A glycine, its backbone unshielded by any side chain, lies in the loop between a helix and a strand of Darcynin, a Burkholderia protein. The surface around it was the target for a 123-residue nanobody.

Target sequence, possibly a single domain: MTQQTSTPLTVFMLVKTRPEWLGFPVPERFRLLREHIEPILKTHGERVSLRFYDTEFYSARVTDVWVWDAHDRHAYELVVEALRETPFWDRYFDIVEILPGVENAYASNYGEAALSAG

Starting nanobody: QVQLQESGGGLVQAGGSLRLSCAASERYLAINYMGWFRQAPGREREFLAQIDIRTGITYYAESVKDRTTISRDNAKNTVYLEMNNLNADDTGIYFCAAGLLFSSTDPDDVDYWGQGTQVTVSS

Modelled complex:
């Protein structure tokens, strides 16, 4: 695979659960994800995907990492606009840090083969 | 909108095998799970198999796990279903299914369905 004309990125949203989220029974937590997050993916999912990692076993500061893969910055920004209208942005979780990255940018900027196949 | 296109259906002899494929539109990044259900005449859709597109981890219905394999080709955005030792009870419409956030064996939780492909097992 050669260079793309757009600049895809992966965004790592490092978050911490808030007490309200922890107070929900597990079935309710899944229902809330379907109610608030799944519609965002149905609307924007051609250009953005989401993976969800549990990190509470390893960190008290960051209990979850939401990993967004996006075609470009604009696609990610549109998702954030939608996400900010849900309770996931600031009621169920605290956003601890947002780390954008470009996969294998070092290799591509120097015209070399990527260290991992994408 | 996501489009799922099944192929590989048709008439199969009892004791034989089927190989179905399902191609997802190349531009739908949000699909995390793809899988297969089937529907025999007069029955509800029945879960068969599902694969996590990212990890390759597979899930099978207990009733078919001994003779069924699901696999993926991420470069082609395609998943495959192979099923061996077919019998008349395997006759039905086979549907490709896609999930955005969660795997699910419940048809009501599937996010996108293909059109379905008929598989008929002759005796």
């Amino acid at each position: 695979m050669t260079q793309q004309t757009s600049t895809p990125l992966t965004v790592f949203m490092l978050v911490k659960t808030r007490p309200e989220w922890l107070g929900f029974p597990v079935p309710e937590r899944f229902r809330l994800l379907r109610e608030h997050i799944e519609p965002i993916l149905k609307t924007h999912g051609e250009r953005v995907s989401l993976r969800f990692y549990d990190t509470e076993f390893y960190s008290a500061r960051v209990t979850d990492v939401w990993v967004w893969d996006a075609h470009d910055r604009h696609a990610y920004e549109l998702v954030v606009e939608a996400l900010r209208e849900t309770p996931f942005w600031d009621r169920y979780f605290d956003i601890v840090e947002i780390l954008p990255g470009v996969e294998n940018a070092y290799a591509s900027n120097y015209g070399e083969a990527a260290l991992s196949a994408g | 909108q996501v489009q799922l296109q099944e192929s590989g259906g048709g008439l199969v002899q009892a004791g034989g095998s089927l190989r179905l494929s399902c191609a997802a539109s190349e531009r739908y990044l949000a699909i995390n799970y793809m899988g297969w259900f089937r529907q025999a005449p007069g029955r509800e859709r029945e879960f068969l198999a599902q694969i996590d597109i990212r990890t390759g981890i597979t899930y099978y219905a207990e009733s078919v796990k001994d003779r069924t394999t699901i696999s993926r080709d991420n470069a082609k955005n395609t998943v495959y279903l192979e099923m061996n030792n077919l019998n008349a009870d395997d006759t039905g419409i086979y549907f490709c299914a896609a999930g955005l956030l969660f795997s699910s064996t419940d048809p009501d939780d599937v996010d996108y369905w293909g059109q379905g492909t008929q598989v008929t097992v002759s005796s």

Numbering runs sequentially along each chain and follows no antibody convention. Each variant was built on and compared with the reference, the best design up to that point. All structures, and all gains, losses and neutral effects, were computed rather than measured.

## S103P

The binder's Ser103, in CDR3, had no stable contact with the target. Applied to the reference, S103P was predicted to favor binding, and it was carried forward. Proline made no stable contact either, and the binder's Leu101 lost touch with target Ile37. The contacts do not explain the gain, though proline may have stiffened the loop in a useful shape.

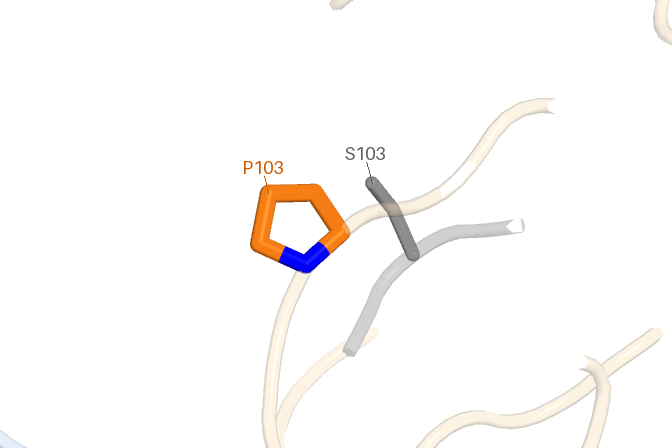
S103P, with the old side chain gray and the new one orange; target residues, blue in these close-ups, are too distant to appear here. Throughout, dashed lines are the polar contacts of just the one model drawn; the description keeps to bonds found in a majority of the models.

## L29P

Leu29 of CDR1 shared a backbone hydrogen bond with the target's loop glycine, Gly45, and lay against its Arg47, Val48, Ala70 and His71. With L29P, predicted binding worsened. Proline touched only target Glu46 and Arg47, and the bond to Gly45 was gone. Its lack of an amide hydrogen and its rigid ring probably prevented the backbone pairing.

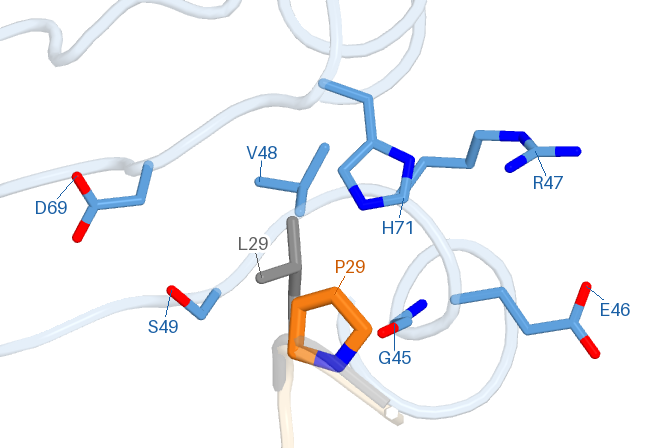
L29P beside target Gly45, Arg47, Val48 and His71.

## N32T

Asn32 of CDR1 hydrogen-bonded to the backbone of Leu50, in a target strand. After N32T, the binder was expected to hold the target more loosely than the reference did. The variant could not be placed reliably. The shorter, branched threonine may have fitted less well against the strand than the asparagine amide.

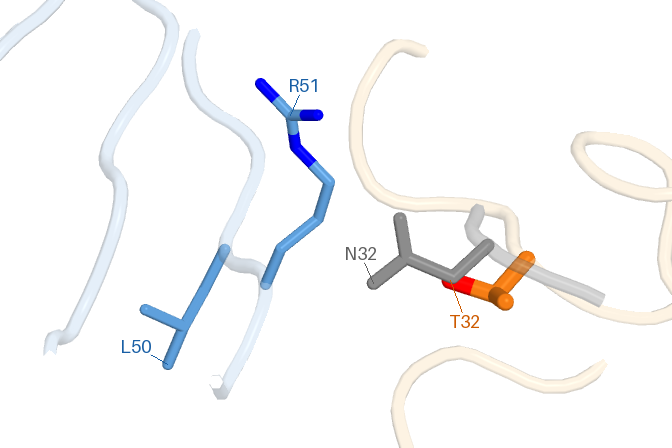
N32T near target Leu50 and Arg51.

## D111V

Asp111 of CDR3 sat close to a like charge, Glu38 of the target helix. D111V left predicted affinity about unchanged and was not kept. Valine rested on target Lys42 and the binder's Leu101 regained Ile37, but its Asn32 lost the bond to Leu50. Relief of the repulsion may have been offset by that loss.

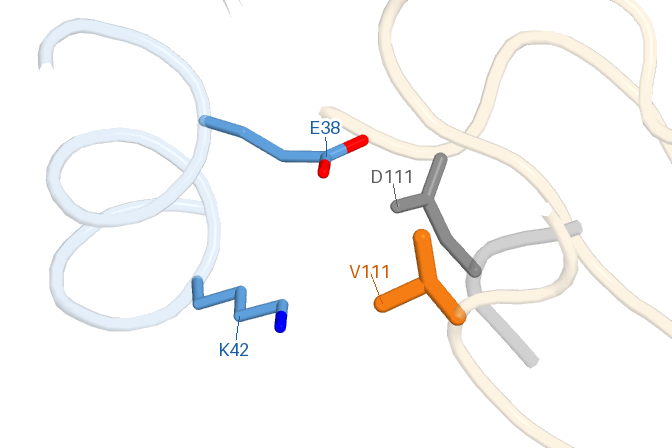
D111V near target Glu38 and Lys42.

## L100V

Leu100 of CDR3 lay against Leu41 and Lys42 of the target helix. The computed effect of L100V was reduced engagement of the target. No dependable pose emerged. Valine is also hydrophobic, but it is shorter and branches nearer the backbone, which suggests that reach and shape mattered here.

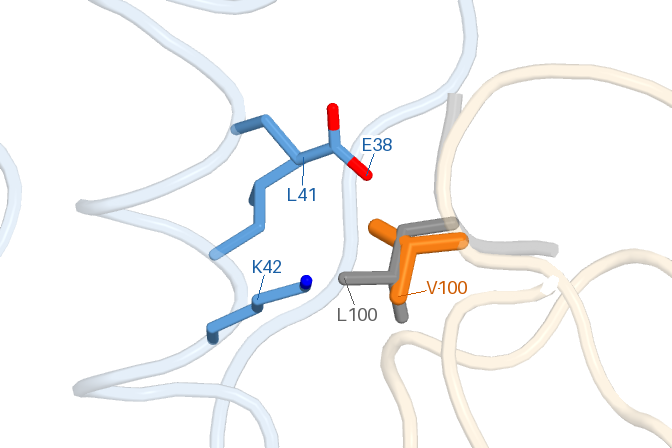
L100V facing target Glu38, Leu41 and Lys42.

## L100N

L100N replaced the same binder leucine, again at its contact with target Leu41 and Lys42. The variant showed a large predicted loss of affinity, and its placement was uncertain. Asparagine resembles leucine in outline, but its polar amide was probably costly to bury against a leucine and the hydrocarbon stem of a lysine.

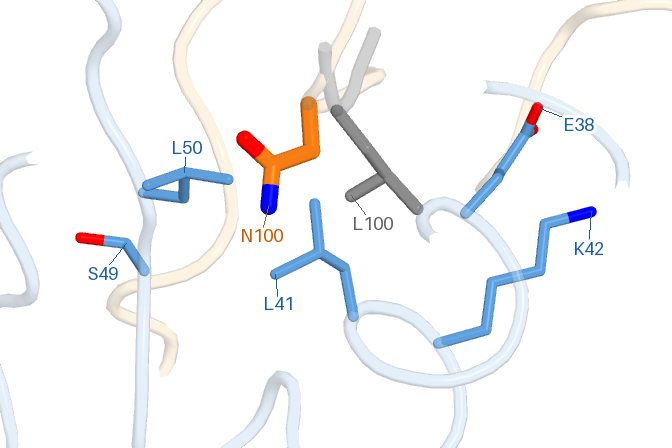
L100N with target Leu41, Lys42 and nearby residues.

## L100R

L100R put a long, charged side chain where the binder's leucine had met target Leu41 and Lys42. This change was predicted to disfavor binding strongly. The complex could not be modelled with confidence. Arginine may have been too long for the space, and would have brought positive charge close to the target lysine.

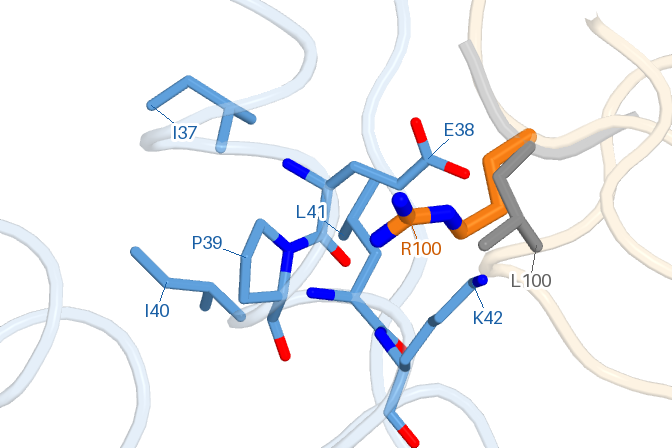
L100R, laid onto the reference pose, beside target residues Ile37 to Lys42.

## Y28L

Tyr28 of CDR1 hydrogen-bonded to the backbone of target Leu41 and Lys42 and lay over Gly45 and Glu46. With Y28L, modelled binding worsened. No reliable pose was found. Leucine has neither a hydroxyl to bond with the end of the helix nor a flat ring to cover the glycine, and either absence could have contributed.

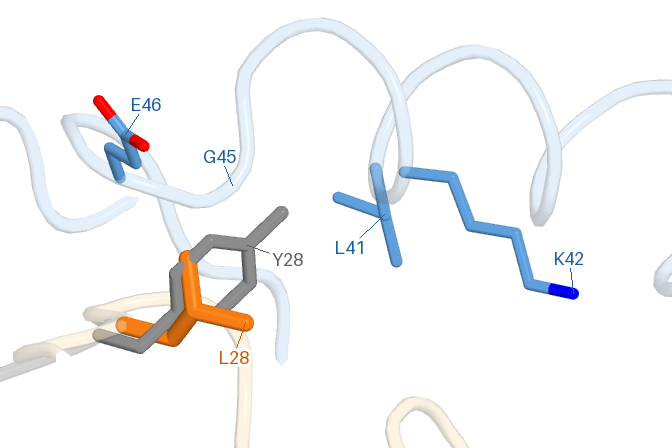
Y28L near target Leu41, Lys42, Gly45 and Glu46.

## L100P

L100P returned to the CDR3 leucine that covered target Leu41 and Lys42. The binder was then predicted to hold the target far more loosely than the reference did. Its position on the target was unresolved. Proline probably both withdrew the projecting hydrophobic side chain and forced the loop backbone into a less suitable shape.

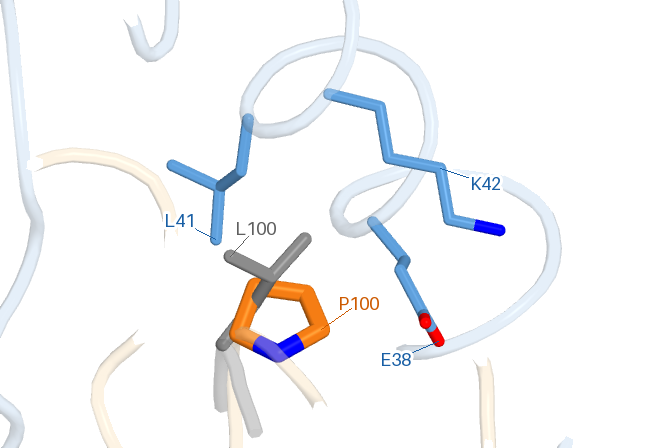
L100P facing target Glu38, Leu41 and Lys42.

## F102L

Phe102 of CDR3 rested on Phe30 and Arg34, farther along the target helix. F102L lowered the predicted affinity. The variant gave no trustworthy pose. An aromatic ring can lie against both another ring and the flat end of an arginine, and the smaller leucine presumably matched this surface less well.

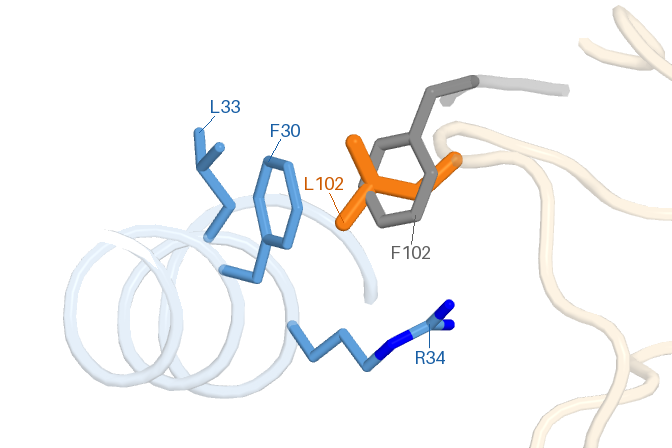
F102L near target Phe30, Leu33 and Arg34.

## L29V+L100F

This variant changed binder Leu29, which paired with target Gly45 and touched Arg47, Val48, Ala70 and His71, together with binder Leu100, which touched Leu41 and Lys42. Predicted engagement fell far below that of the reference. No pose was dependable. Valine may have been too short or phenylalanine too bulky, but neither change was tested alone.

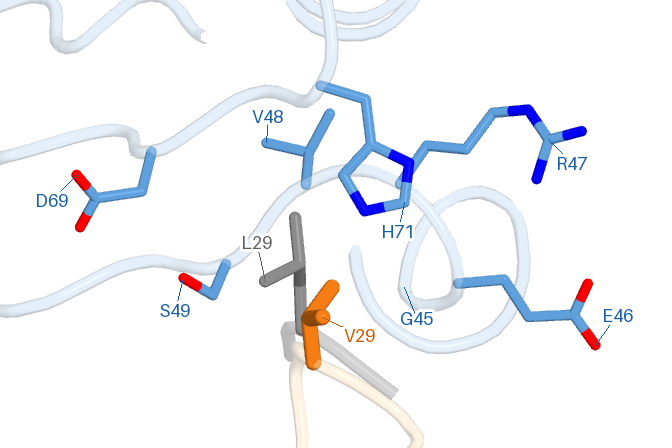
The L29V change of the pair, near target Gly45, Arg47, Val48 and His71.

## L101D

In the reference, Leu101 of CDR3 touched target Glu38, Leu41 and Phe52, bridging helix and strand. L101D brought a large loss in computed affinity. The binder could not be positioned with confidence. Aspartate would have placed a charge on a largely hydrophobic patch and beside a glutamate, both likely to be unfavorable.

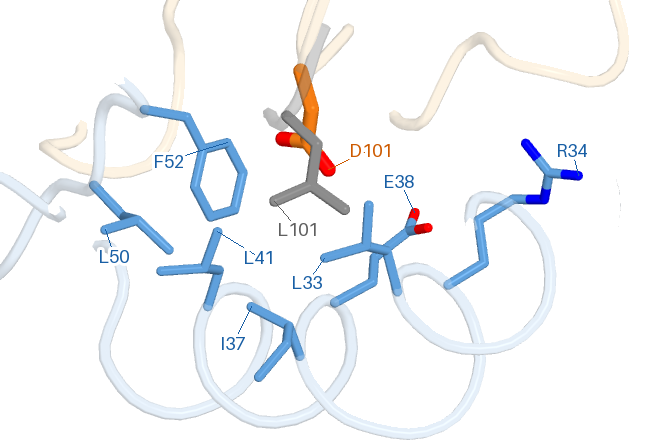
L101D, laid onto the reference pose, among target residues including Ile37, Glu38, Leu41 and Phe52.

## L29R

L29R replaced the CDR1 leucine that paired with the backbone of target Gly45 and lay against Arg47, Val48, Ala70 and His71. The change was predicted to favor binding, and the variant became the reference. Arginine preserved all these contacts and added a salt bridge to target Asp69. Its long stem apparently did the work of leucine while its charged tip reached a new partner.

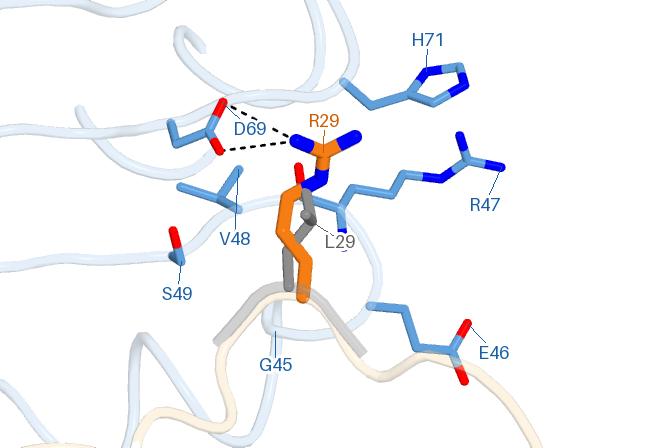
L29R near target Gly45, Arg47, Val48, Asp69 and His71.

## F102W

F102W enlarged the CDR3 ring that rested on target Phe30 and Arg34. Predicted binding worsened. Tryptophan kept both partners and also reached target Leu33, but the binder's Leu101 lost its own contact with that residue. The larger ring may have crowded its neighbor. Taken with F102L, this suggested that phenylalanine was close to the preferred size.

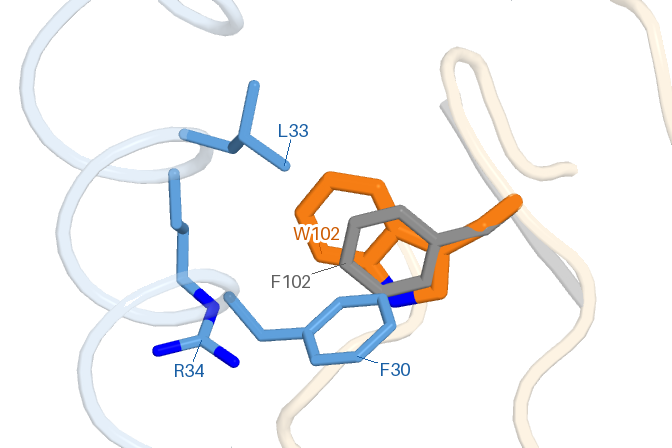
F102W against target Phe30, Leu33 and Arg34.

## E26H+D111S

Glu26 of CDR1 had no stable target contact. In the current reference, binder Asp111 touched target Glu38 and Lys42, forming a salt bridge with the lysine while still facing the glutamate's like charge. After E26H+D111S, the binder was expected to hold the target far more tightly, and both changes were carried forward.

His26 lay against target Glu46 and hydrogen-bonded to it. Ser111 gave up the salt bridge but hydrogen-bonded to Glu38 and, through its backbone, to Lys42. Elsewhere, binder Phe102 gained target Leu33 and binder Arg29 lost Ala70. Each change replaced an acid with a hydrogen-bonding partner for a target glutamate, a plausible source of the gain, although their shares could not be separated.

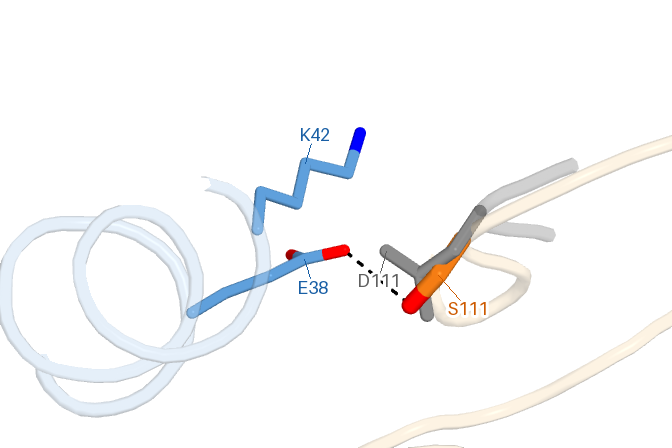
The D111S change of the pair, near target Glu38 and Lys42.

## L100D+Y112F

Both binder positions lay in CDR3, where Leu100 touched target Leu41 and Lys42, and Tyr112 touched Lys42. L100D+Y112F sharply lowered the predicted affinity. No reliable pose remained. A charge at position 100 was the likelier cause, given the earlier changes there, but the loss of the tyrosine hydroxyl was not examined separately.

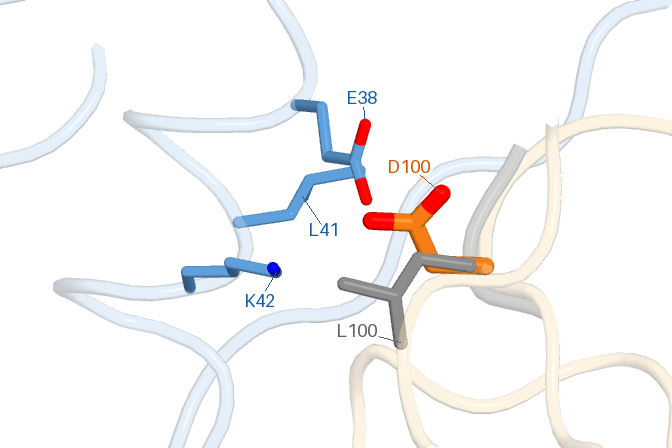
The L100D change of the pair, laid onto the reference pose, near target Glu38, Leu41 and Lys42.

## Y28S

Y28S shortened the CDR1 tyrosine that bonded to the backbone of target Leu41 and Lys42 and covered Gly45 and Glu46. Modelled engagement was greatly reduced relative to the reference. Serine bonded to the backbone of Gly45 instead, and binder Ser111 lost its bond to Lys42. New contacts from binder Arg29 to target Ser49, and from binder Phe102 to target Arg34, did not compensate. A hydroxyl was apparently insufficient without the ring's reach and surface.

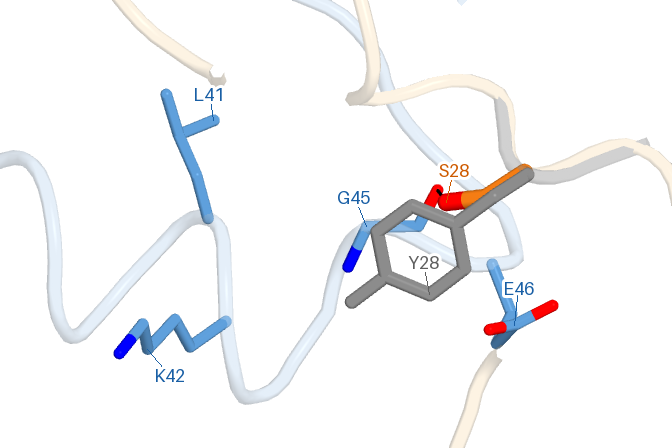
Y28S near target Leu41, Lys42, Gly45 and Glu46.

## The final design and the demands of the site

The best design carried E26H+L29R+S103P+D111S. It was predicted to bind far better than the starting nanobody, and its interface was modelled with confidence.

Final nanobody: QVQLQESGGGLVQAGGSLRLSCAASHRYRAINYMGWFRQAPGREREFLAQIDIRTGITYYAESVKDRTTISRDNAKNTVYLEMNNLNADDTGIYFCAAGLLFPSTDPDDVSYWGQGTQVTVSS

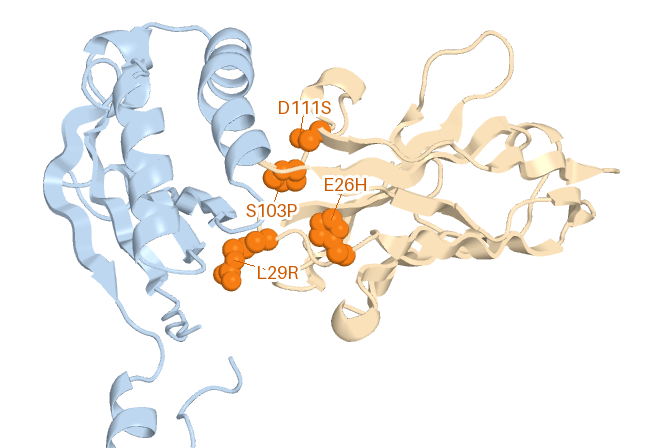
The final complex, with the target pale blue, the binder pale orange and the side chains that differ from the start as orange spheres.

The predictions favored a hydrophobic CDR3 face along the target helix, with binder Leu100 on Leu41 and Lys42, Leu101 reaching from Leu33, Ile37, Glu38 and Leu41 to Phe52, and Phe102 on Phe30 and Leu33. In CDR1, they favored a tyrosine at position 28 to bond with the helix backbone, backbone pairing of positions 29 and 30 with target Gly45, and an asparagine at 32 against the strand at Leu50.

Around this core, the target's acids were best met by positive or hydrogen-bonding side chains: binder Arg29 for Asp69 and, as a jointly tested pair, His26 for Glu46 and Ser111 for Glu38. Proline was favored at binder position 103, away from the target. The final model also held salt bridges from binder Asp52, Arg54 and Asp109 to target Arg51, Asp69 and Arg34, respectively, though these positions were never varied.

The predictions argued against proline at binder position 29, smaller side chains at 28, threonine at 32, an acid at 101, and either shrinking or enlarging Phe102. Every variant that replaced Leu100 was predicted to bind less well, so a binder for this site is expected to do best by keeping that leucine and its hydrophobic neighbors and seeking gains at the polar rim.